# A nanobody against a MmcQ/YjbR family protein, swap by swap

The surface we are looking at is mostly helical. One stretch offers leucines beside a pair of glutamines, another offers glutamates beside small and hydrophobic residues, and a short loop borders them. It belongs to our target, a MmcQ/YjbR family DNA-binding protein from Bacillota.

Target sequence: MNKKELAAHCLTQTGAREDYPFGPDPLVMKVASKMFALISDEGGFDNIALKCEPETAYLLRQQYAAVKPGYHLNKQHWNTVVMDGTVPDEEIRAMIDHSYALVARKLTRAEKQSLGL

Starting nanobody: EVQLVESGGGVVQPGGSLRLSCAASGFTISEYAMYWYRQAAGIERELIASINPRGSTNYVDSVKGRFTISRDNSENTMYLQMNSLRAEDTGLYYCTAFSILKAVLSKGGDYLYWGQGTLVTVSS

Predicted structure:
């Protein structure tokens, strides 16, 4: 998947929106006030940082060399996935869905209600 | 019902070998990453080896070159060949399986299948 395809899948999530809180790179995907994905092309590959439970994050890093500890993020809860072609697209989409679900679960009752969650 | 059953543990002398098996039922291992953990008394479980669905392997330094993880999808079984065993390899050995596709589908967070463990004792 490329940066456009990553962003398109993120935007299929209820209440997802684009933001640029740190300038033009990375592209940040948010639900309410919370980040669930950061999309960048730093280092010559498109990449996406995604939230993950610590155990799942660790197992994914063991499964794929392209899955690395989150750059400039809490390494226990964030992975960076490099789009080098080694991770199947279906699994990348599942990692995006997983990140969104974790973040959405932690929204306030008011935020969830406002978004139809 | 999903189950993982470890077997092949036992008592062995230093320098000896054992082959552990992890037999799966209730799911096919072909789409799963498979993992071996070990737990010595009074210590947290540590990941020691992994194999992904495509056969790519990873090992921690303490077992690299001595242990070999493998899978046989036709027998729905993963293996750990342990050679040149040392006293510090003594512990309870567990297998687990993980798929990010199943973790998302579970809707309950972590979705790991664990076995009951098999005991390996390395003593002279």
């Amino acid at each position: 998947m490329n940066k456009k395809e990553l962003a398109a899948h993120c935007l299929t999530q209820t209440g997802a929106r684009e933001d640029y809180p740190f300038g033009p790179d990375p592209l940040v995907m948010k639900v309410a006030s919370k980040m669930f994905a950061l999309i960048s092309d730093e280092g010559g590959f498109d990449n996406i940082a995604l939230k993950c439970e610590p155990e799942t994050a660790y197992l994914l890093r063991q499964q794929y060399a392209a899955v690395k500890p989150g750059y400039h993020l809490n390494k226990q809860h964030w992975n960076t996935v490099v789009m080098d072609g080694t991770v199947p697209d279906e699994e990348i989409r599942a990692m995006i869905d997983h990140s969104y679900a974790l973040v959405a679960r932690k929204l306030t009752r008011a935020e969830k209600q406002s978004l139809g969650l | 019902e999903v189950q993982l059953v470890e077997s092949g543990g036992g008592v062995v002398q230093p320098g000896g070998s054992l082959r552990l098996s992890c037999a799966a039922s209730g799911f096919t291992i072909s789409e799963y990453a498979m993992y071996w953990y070990r737990q010595a008394a009074g210590i947290e479980r540590e990941l020691i080896a992994s194999i992904n669905p495509r056969g790519s392997t990873n090992y921690v330094d303490s077992v690299k070159g001595r242990f070999t993880i493998s899978r046989d999808n036709s027998e729905n079984t993963m293996y750990l060949q342990m050679n040149s065993l040392r006293a510090e390899d003594t512990g309870l050995y567990y297998c687990t399986a993980f798929s990010i596709l199943k973790a998302v589908l579970s809707k309950g967070g972590d979705y790991l299948y664990w076995g009951q463990g098999t005991l390996v004792t390395v003593s002279s």

Every structure and verdict here comes from computed predictions of the interface, with no affinity measured. Numbering runs sequentially along each chain, without an antibody scheme.

At the start, the binder's CDR3 lays F98, I100, L101 and V104 across the target's helices. CDR1 and CDR2 meet target L59, Q62, Q63 and T86, while framework L47 rests against target Y58 and Q62. We compare each design with the running best.

## CDR3 and the helical face

We begin with L101Y and D110N, both in CDR3, and the modelled interaction gets weaker. Binder L101 lies against target E90 and E91; tyrosine keeps both and also reaches A94. Binder D110 only grazes target T56, and asparagine finds no lasting partner. Elsewhere, binder Y111 gains a hydrogen bond to T56, while I100 loses target L60. That lost hydrophobic contact may outweigh the gains, but we cannot assign it to either swap.

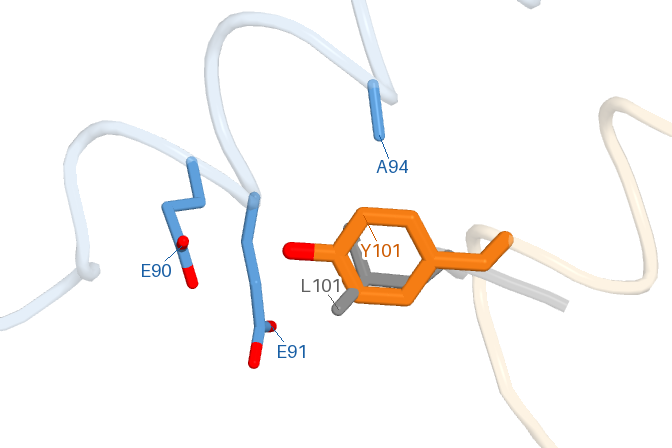
L101Y beside target E90, E91 and A94, with the old side chain gray, the new one orange and target residues blue. Dashes in these pictures mark polar contacts in a single prediction; some don't hold up in repeat predictions, and the text doesn't count them.

Next come A33W in CDR1 and L112F in CDR3, and this design is far less likely to bind, by the model. Binder A33 normally sits against target Q63, and L112 against target E55 and L59. With both enlarged, the nanobody cannot be placed reliably. Crowding is a plausible cause, at either position.

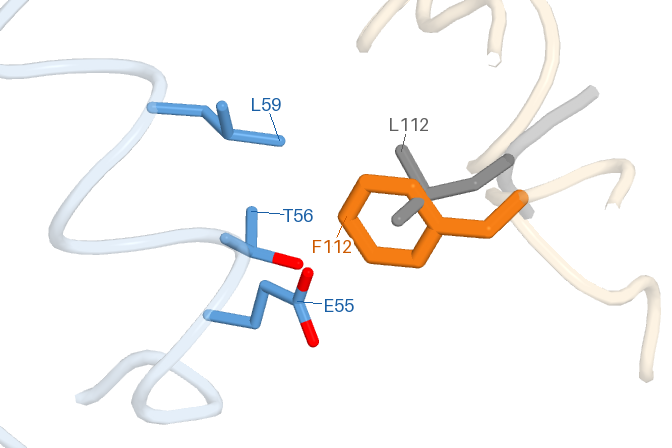
L112F with target E55, T56 and L59.

## Around the glutamines and the acidic pair

Now we try P53R in CDR2, and predicted affinity is higher. Proline only brushes target Q63, whereas arginine forms salt bridges with target E90 and E91. A long, positive side chain appears to suit this acidic pair. Binder Y35, S50 and N52 also gain contacts with the target's glutamines, although L112 loses target L59. We carry P53R forward.

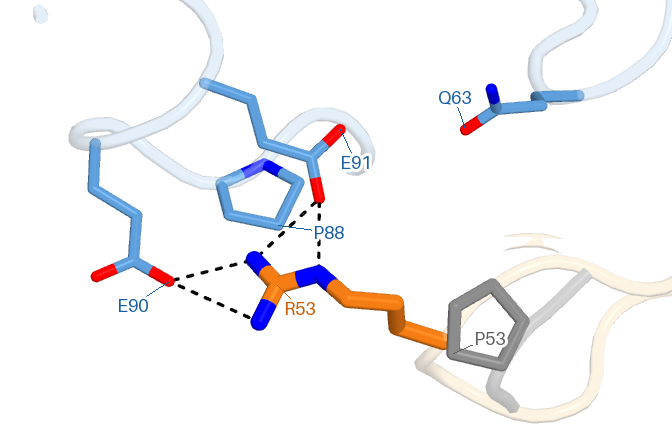
P53R with target Q63, P88, E90 and E91.

With Y35F in CDR1, the modelled interface holds about level. The tyrosine lies against target L59 and hydrogen-bonds to its backbone and to Q63. Phenylalanine keeps the packing but lacks the hydroxyl for those bonds, and binder L47 loses target Y58. The ring seems to do much of the work here. The running best keeps Y35.

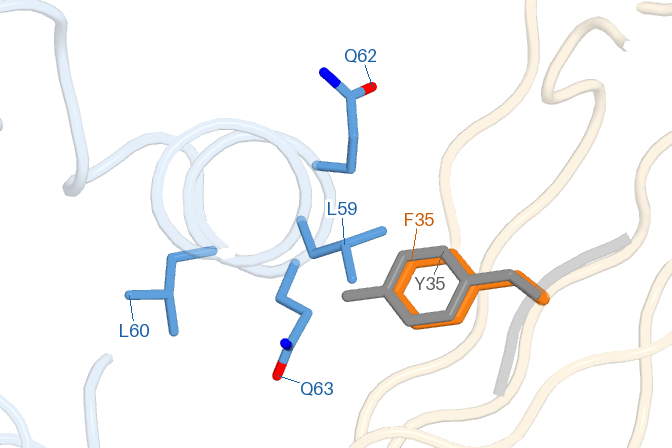
Y35F with target L59, L60, Q62 and Q63.

Take N52F and R54I together, in CDR2: the modelled interface deteriorates sharply. Binder N52 hydrogen-bonds to the backbone of target Q63 and nestles against Q63 and Y64; phenylalanine only leans on Q62 and Q63. Binder R54 bonds to the backbone of target G85 and T86 and touches P88, while isoleucine holds nothing steadily. The nanobody shifts, costing A33 its contact and Y35 its hydrogen bonds. Two hydrophobic replacements apparently disrupt a polar network.

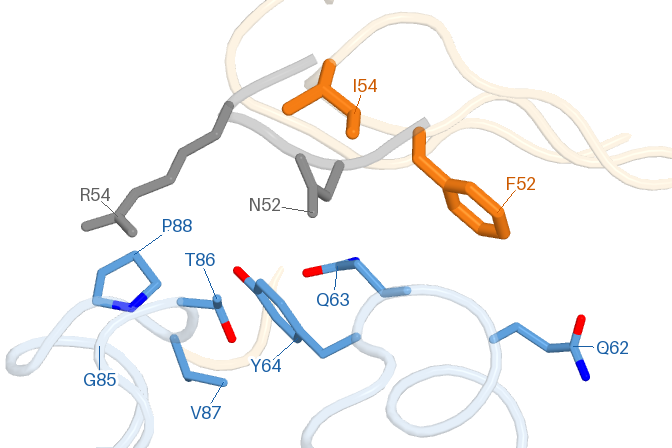
N52F and R54I with target Q62 to Y64 and G85 to P88.

The next pair, A33G in CDR1 and L101I in CDR3, is expected to enhance affinity. Glycine nearly gives up alanine's contact with target Q63, and isoleucine covers target E90 and E91 as leucine does. Meanwhile, binder Y35 now packs against Q63, and the backbone of N52 gains a hydrogen bond to it. Perhaps removing a methyl group lets Q63 settle in, though neither swap is tested alone. Both join the running best.

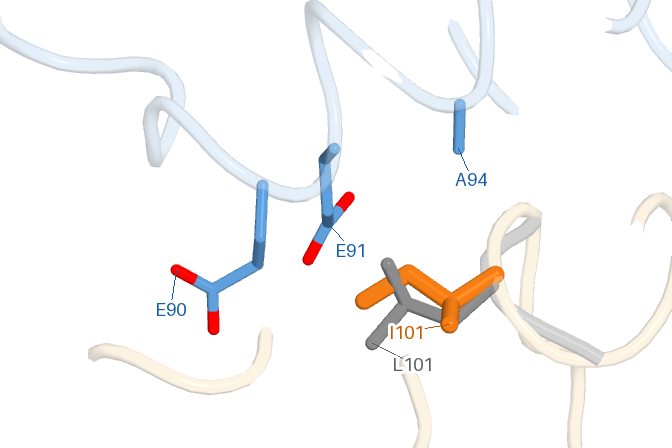
L101I with target E90, E91 and A94.

Then we combine G33A with N52D, and predicted affinity is much lower. The restored alanine, like glycine, hardly meets target Q63. Aspartate still touches Q63 but loses both of asparagine's hydrogen bonds and the contact with target Y64. Binder R54 loses its bond to target G85, and N58 trades target Q62 for the Q63 backbone. A negative charge may fit poorly here, but the alanine could contribute too.

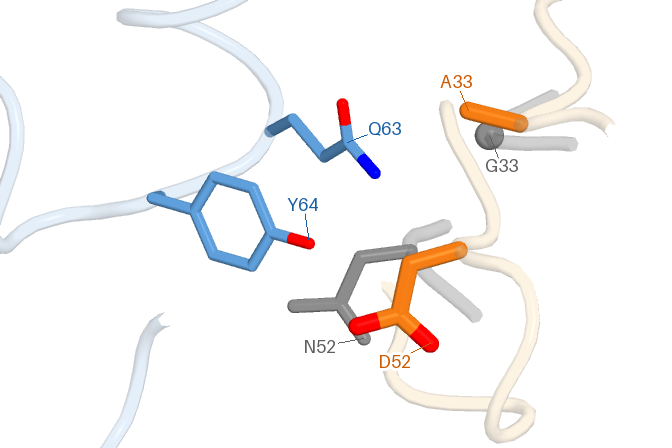
N52D and G33A with target Q63 and Y64.

## The patch around target L59

On to F98Y in CDR3, which is expected to reduce affinity. Both rings lie on target T56, L59 and L60, so the contacts do not explain the difference. One possibility is that a hydroxyl is costly to bury on this largely hydrophobic patch.

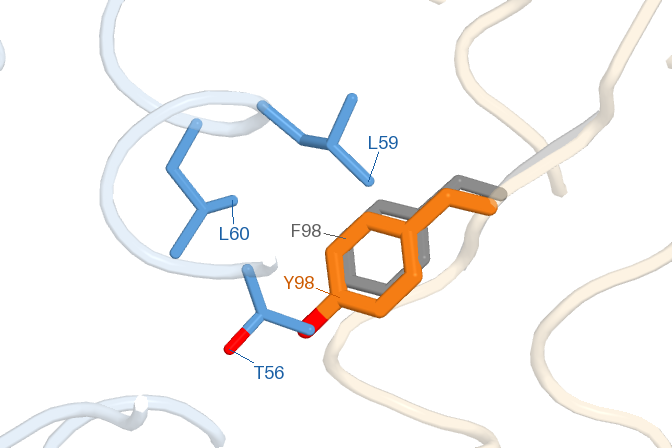
F98Y with target T56, L59 and L60.

With Y35M, the modelled interaction weakens. Methionine still reaches target L59, but tyrosine's hydrogen bonds and its packing against Q63 disappear, as does the bond from the binder's N52 backbone to Q63. A flexible hydrophobic chain seems an incomplete substitute for the ring.

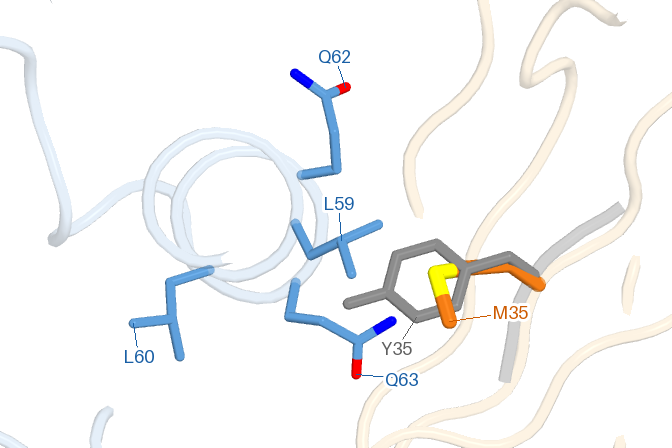
Y35M with target L59, L60, Q62 and Q63.

Pairing Y35F with F98D makes binding far less likely, by the model. Both original residues cover target L59, and after the swaps no dependable arrangement emerges. Since Y35F alone is about neutral in an earlier background, suspicion falls on the aspartate, which would put a charge against the target's leucines.

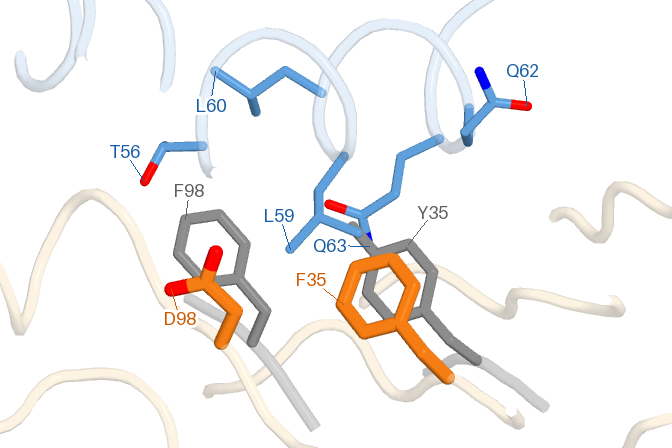
Y35F and F98D with target T56, L59, L60, Q62 and Q63.

For F98M, predicted affinity is lower. Methionine touches the same target residues as phenylalanine, T56, L59 and L60, so again the contacts offer no explanation. Taken with the tyrosine result, this suggests a preference for a side chain that is both flat and nonpolar.

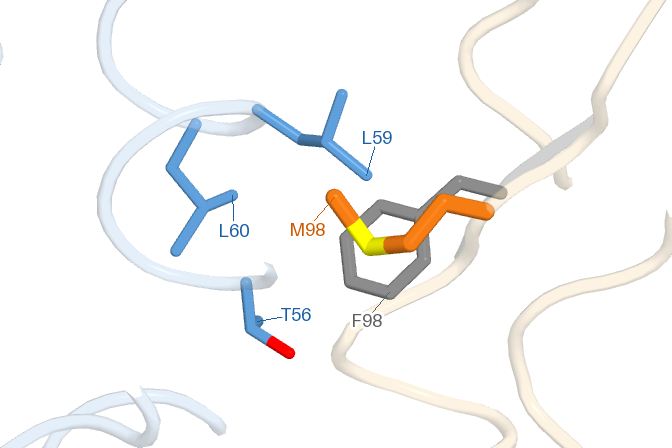
F98M with target T56, L59 and L60.

We return to CDR1 with Y35N, and the modelled interface deteriorates. Asparagine keeps a hydrogen bond to target Q63 but leaves L59 altogether. Binder S50 also loses its bond to the target's Q62 backbone, and the N52 backbone its bond to Q63. Polarity alone apparently cannot replace the ring's reach.

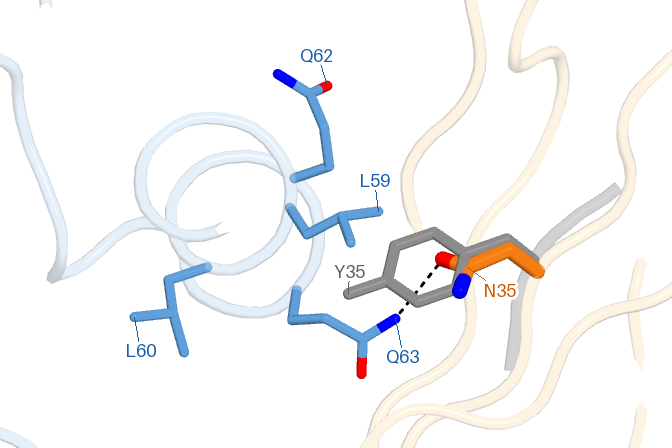
Y35N with target L59, L60, Q62 and Q63.

## CDR2 and the rim

Now S50G and N52D go in together, and the design is much less likely to bind, by the model. In the running best, S50 touches target Q62 and bonds to its backbone, while N52 holds target Q63 and Y64. After the swaps, there is no trustworthy placement to inspect. Both designs containing N52D fare badly, though neither isolates it.

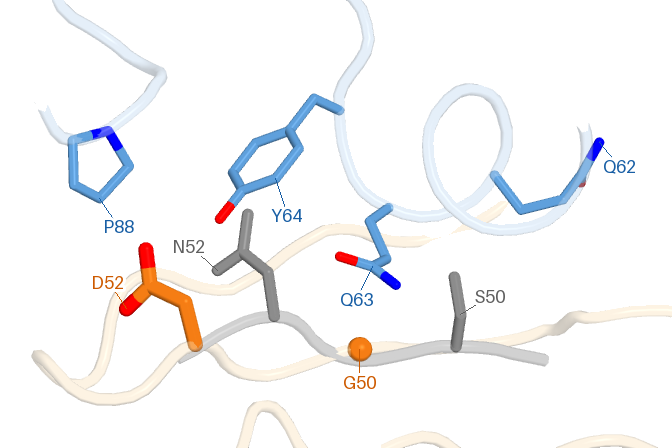
N52D and S50G with target Q62, Q63, Y64 and P88.

With A103L in CDR3, the modelled interaction gets stronger. Alanine has no consistent contact, and leucine just skims target T56 and H98. It may cover a little more surface at the rim, but such light contact hardly explains the gain. The running best takes on A103L.

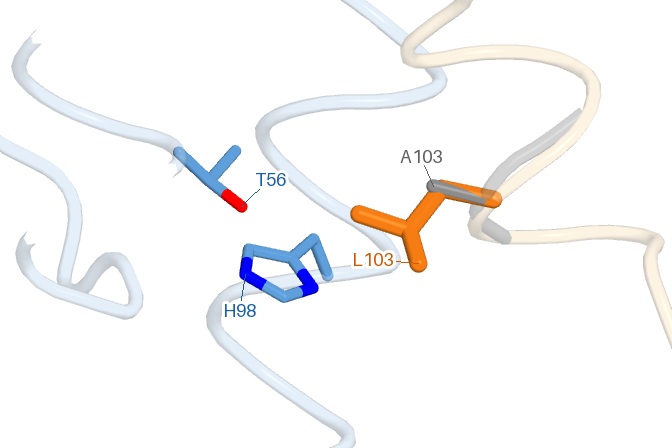
A103L with target T56 and H98.

In CDR2, R54M leaves predicted affinity essentially unchanged. Arginine's bonds to the backbone of target G85 and T86 vanish, along with its contact with P88, and methionine makes no stable replacement. Those loop contacts seem to add little, which hints that N52F is the more damaging half of the earlier pair with R54I. We keep R54.

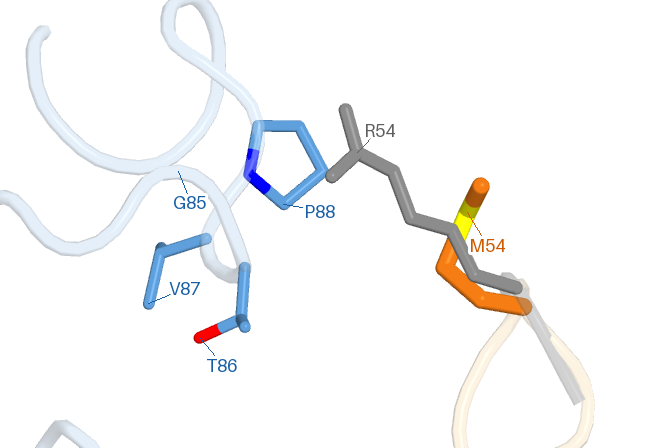
R54M with target G85, T86, V87 and P88.

## The whole interface

The overall best design carries A33G, P53R, L101I and A103L. Its interface is predicted with confidence, and its modelled interaction is far stronger than that of the starting nanobody.

Final sequence: EVQLVESGGGVVQPGGSLRLSCAASGFTISEYGMYWYRQAAGIERELIASINRRGSTNYVDSVKGRFTISRDNSENTMYLQMNSLRAEDTGLYYCTAFSIIKLVLSKGGDYLYWGQGTLVTVSS

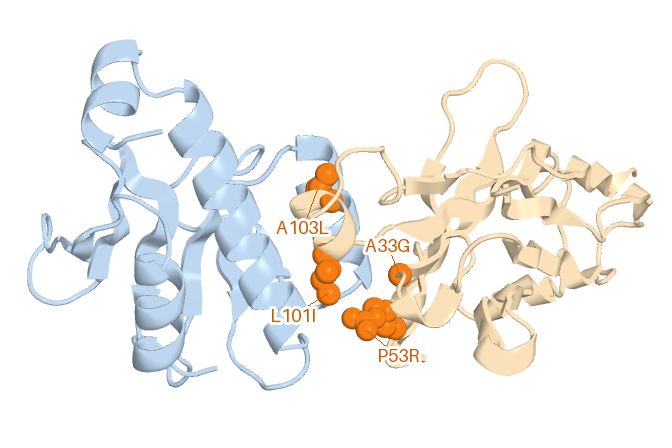
The final complex, with the target pale blue, the binder pale orange and side chains that differ from the start as orange spheres.

So what does this target want? The predictions favor aromatic rings over target L59: phenylalanine at binder position 98, and tyrosine or possibly phenylalanine at 35. They favor arginine at 53, facing target E90 and E91, and compact, neutral polar residues, S50 and N52, along target Q62 and Q63. Aliphatic I100 and V104, never swapped here, cover the helix around target A94 and H98. Leucine is favored at 103, as is glycine at 33 together with isoleucine at 101, while position 54 tolerates methionine.

The predictions disfavor giving up the ring at 35 or 98, or adding a hydroxyl at 98. On the less direct evidence of paired swaps, they also argue against aspartate at 52 or 98, and against bulky aromatics at 33, 52, 101 or 112.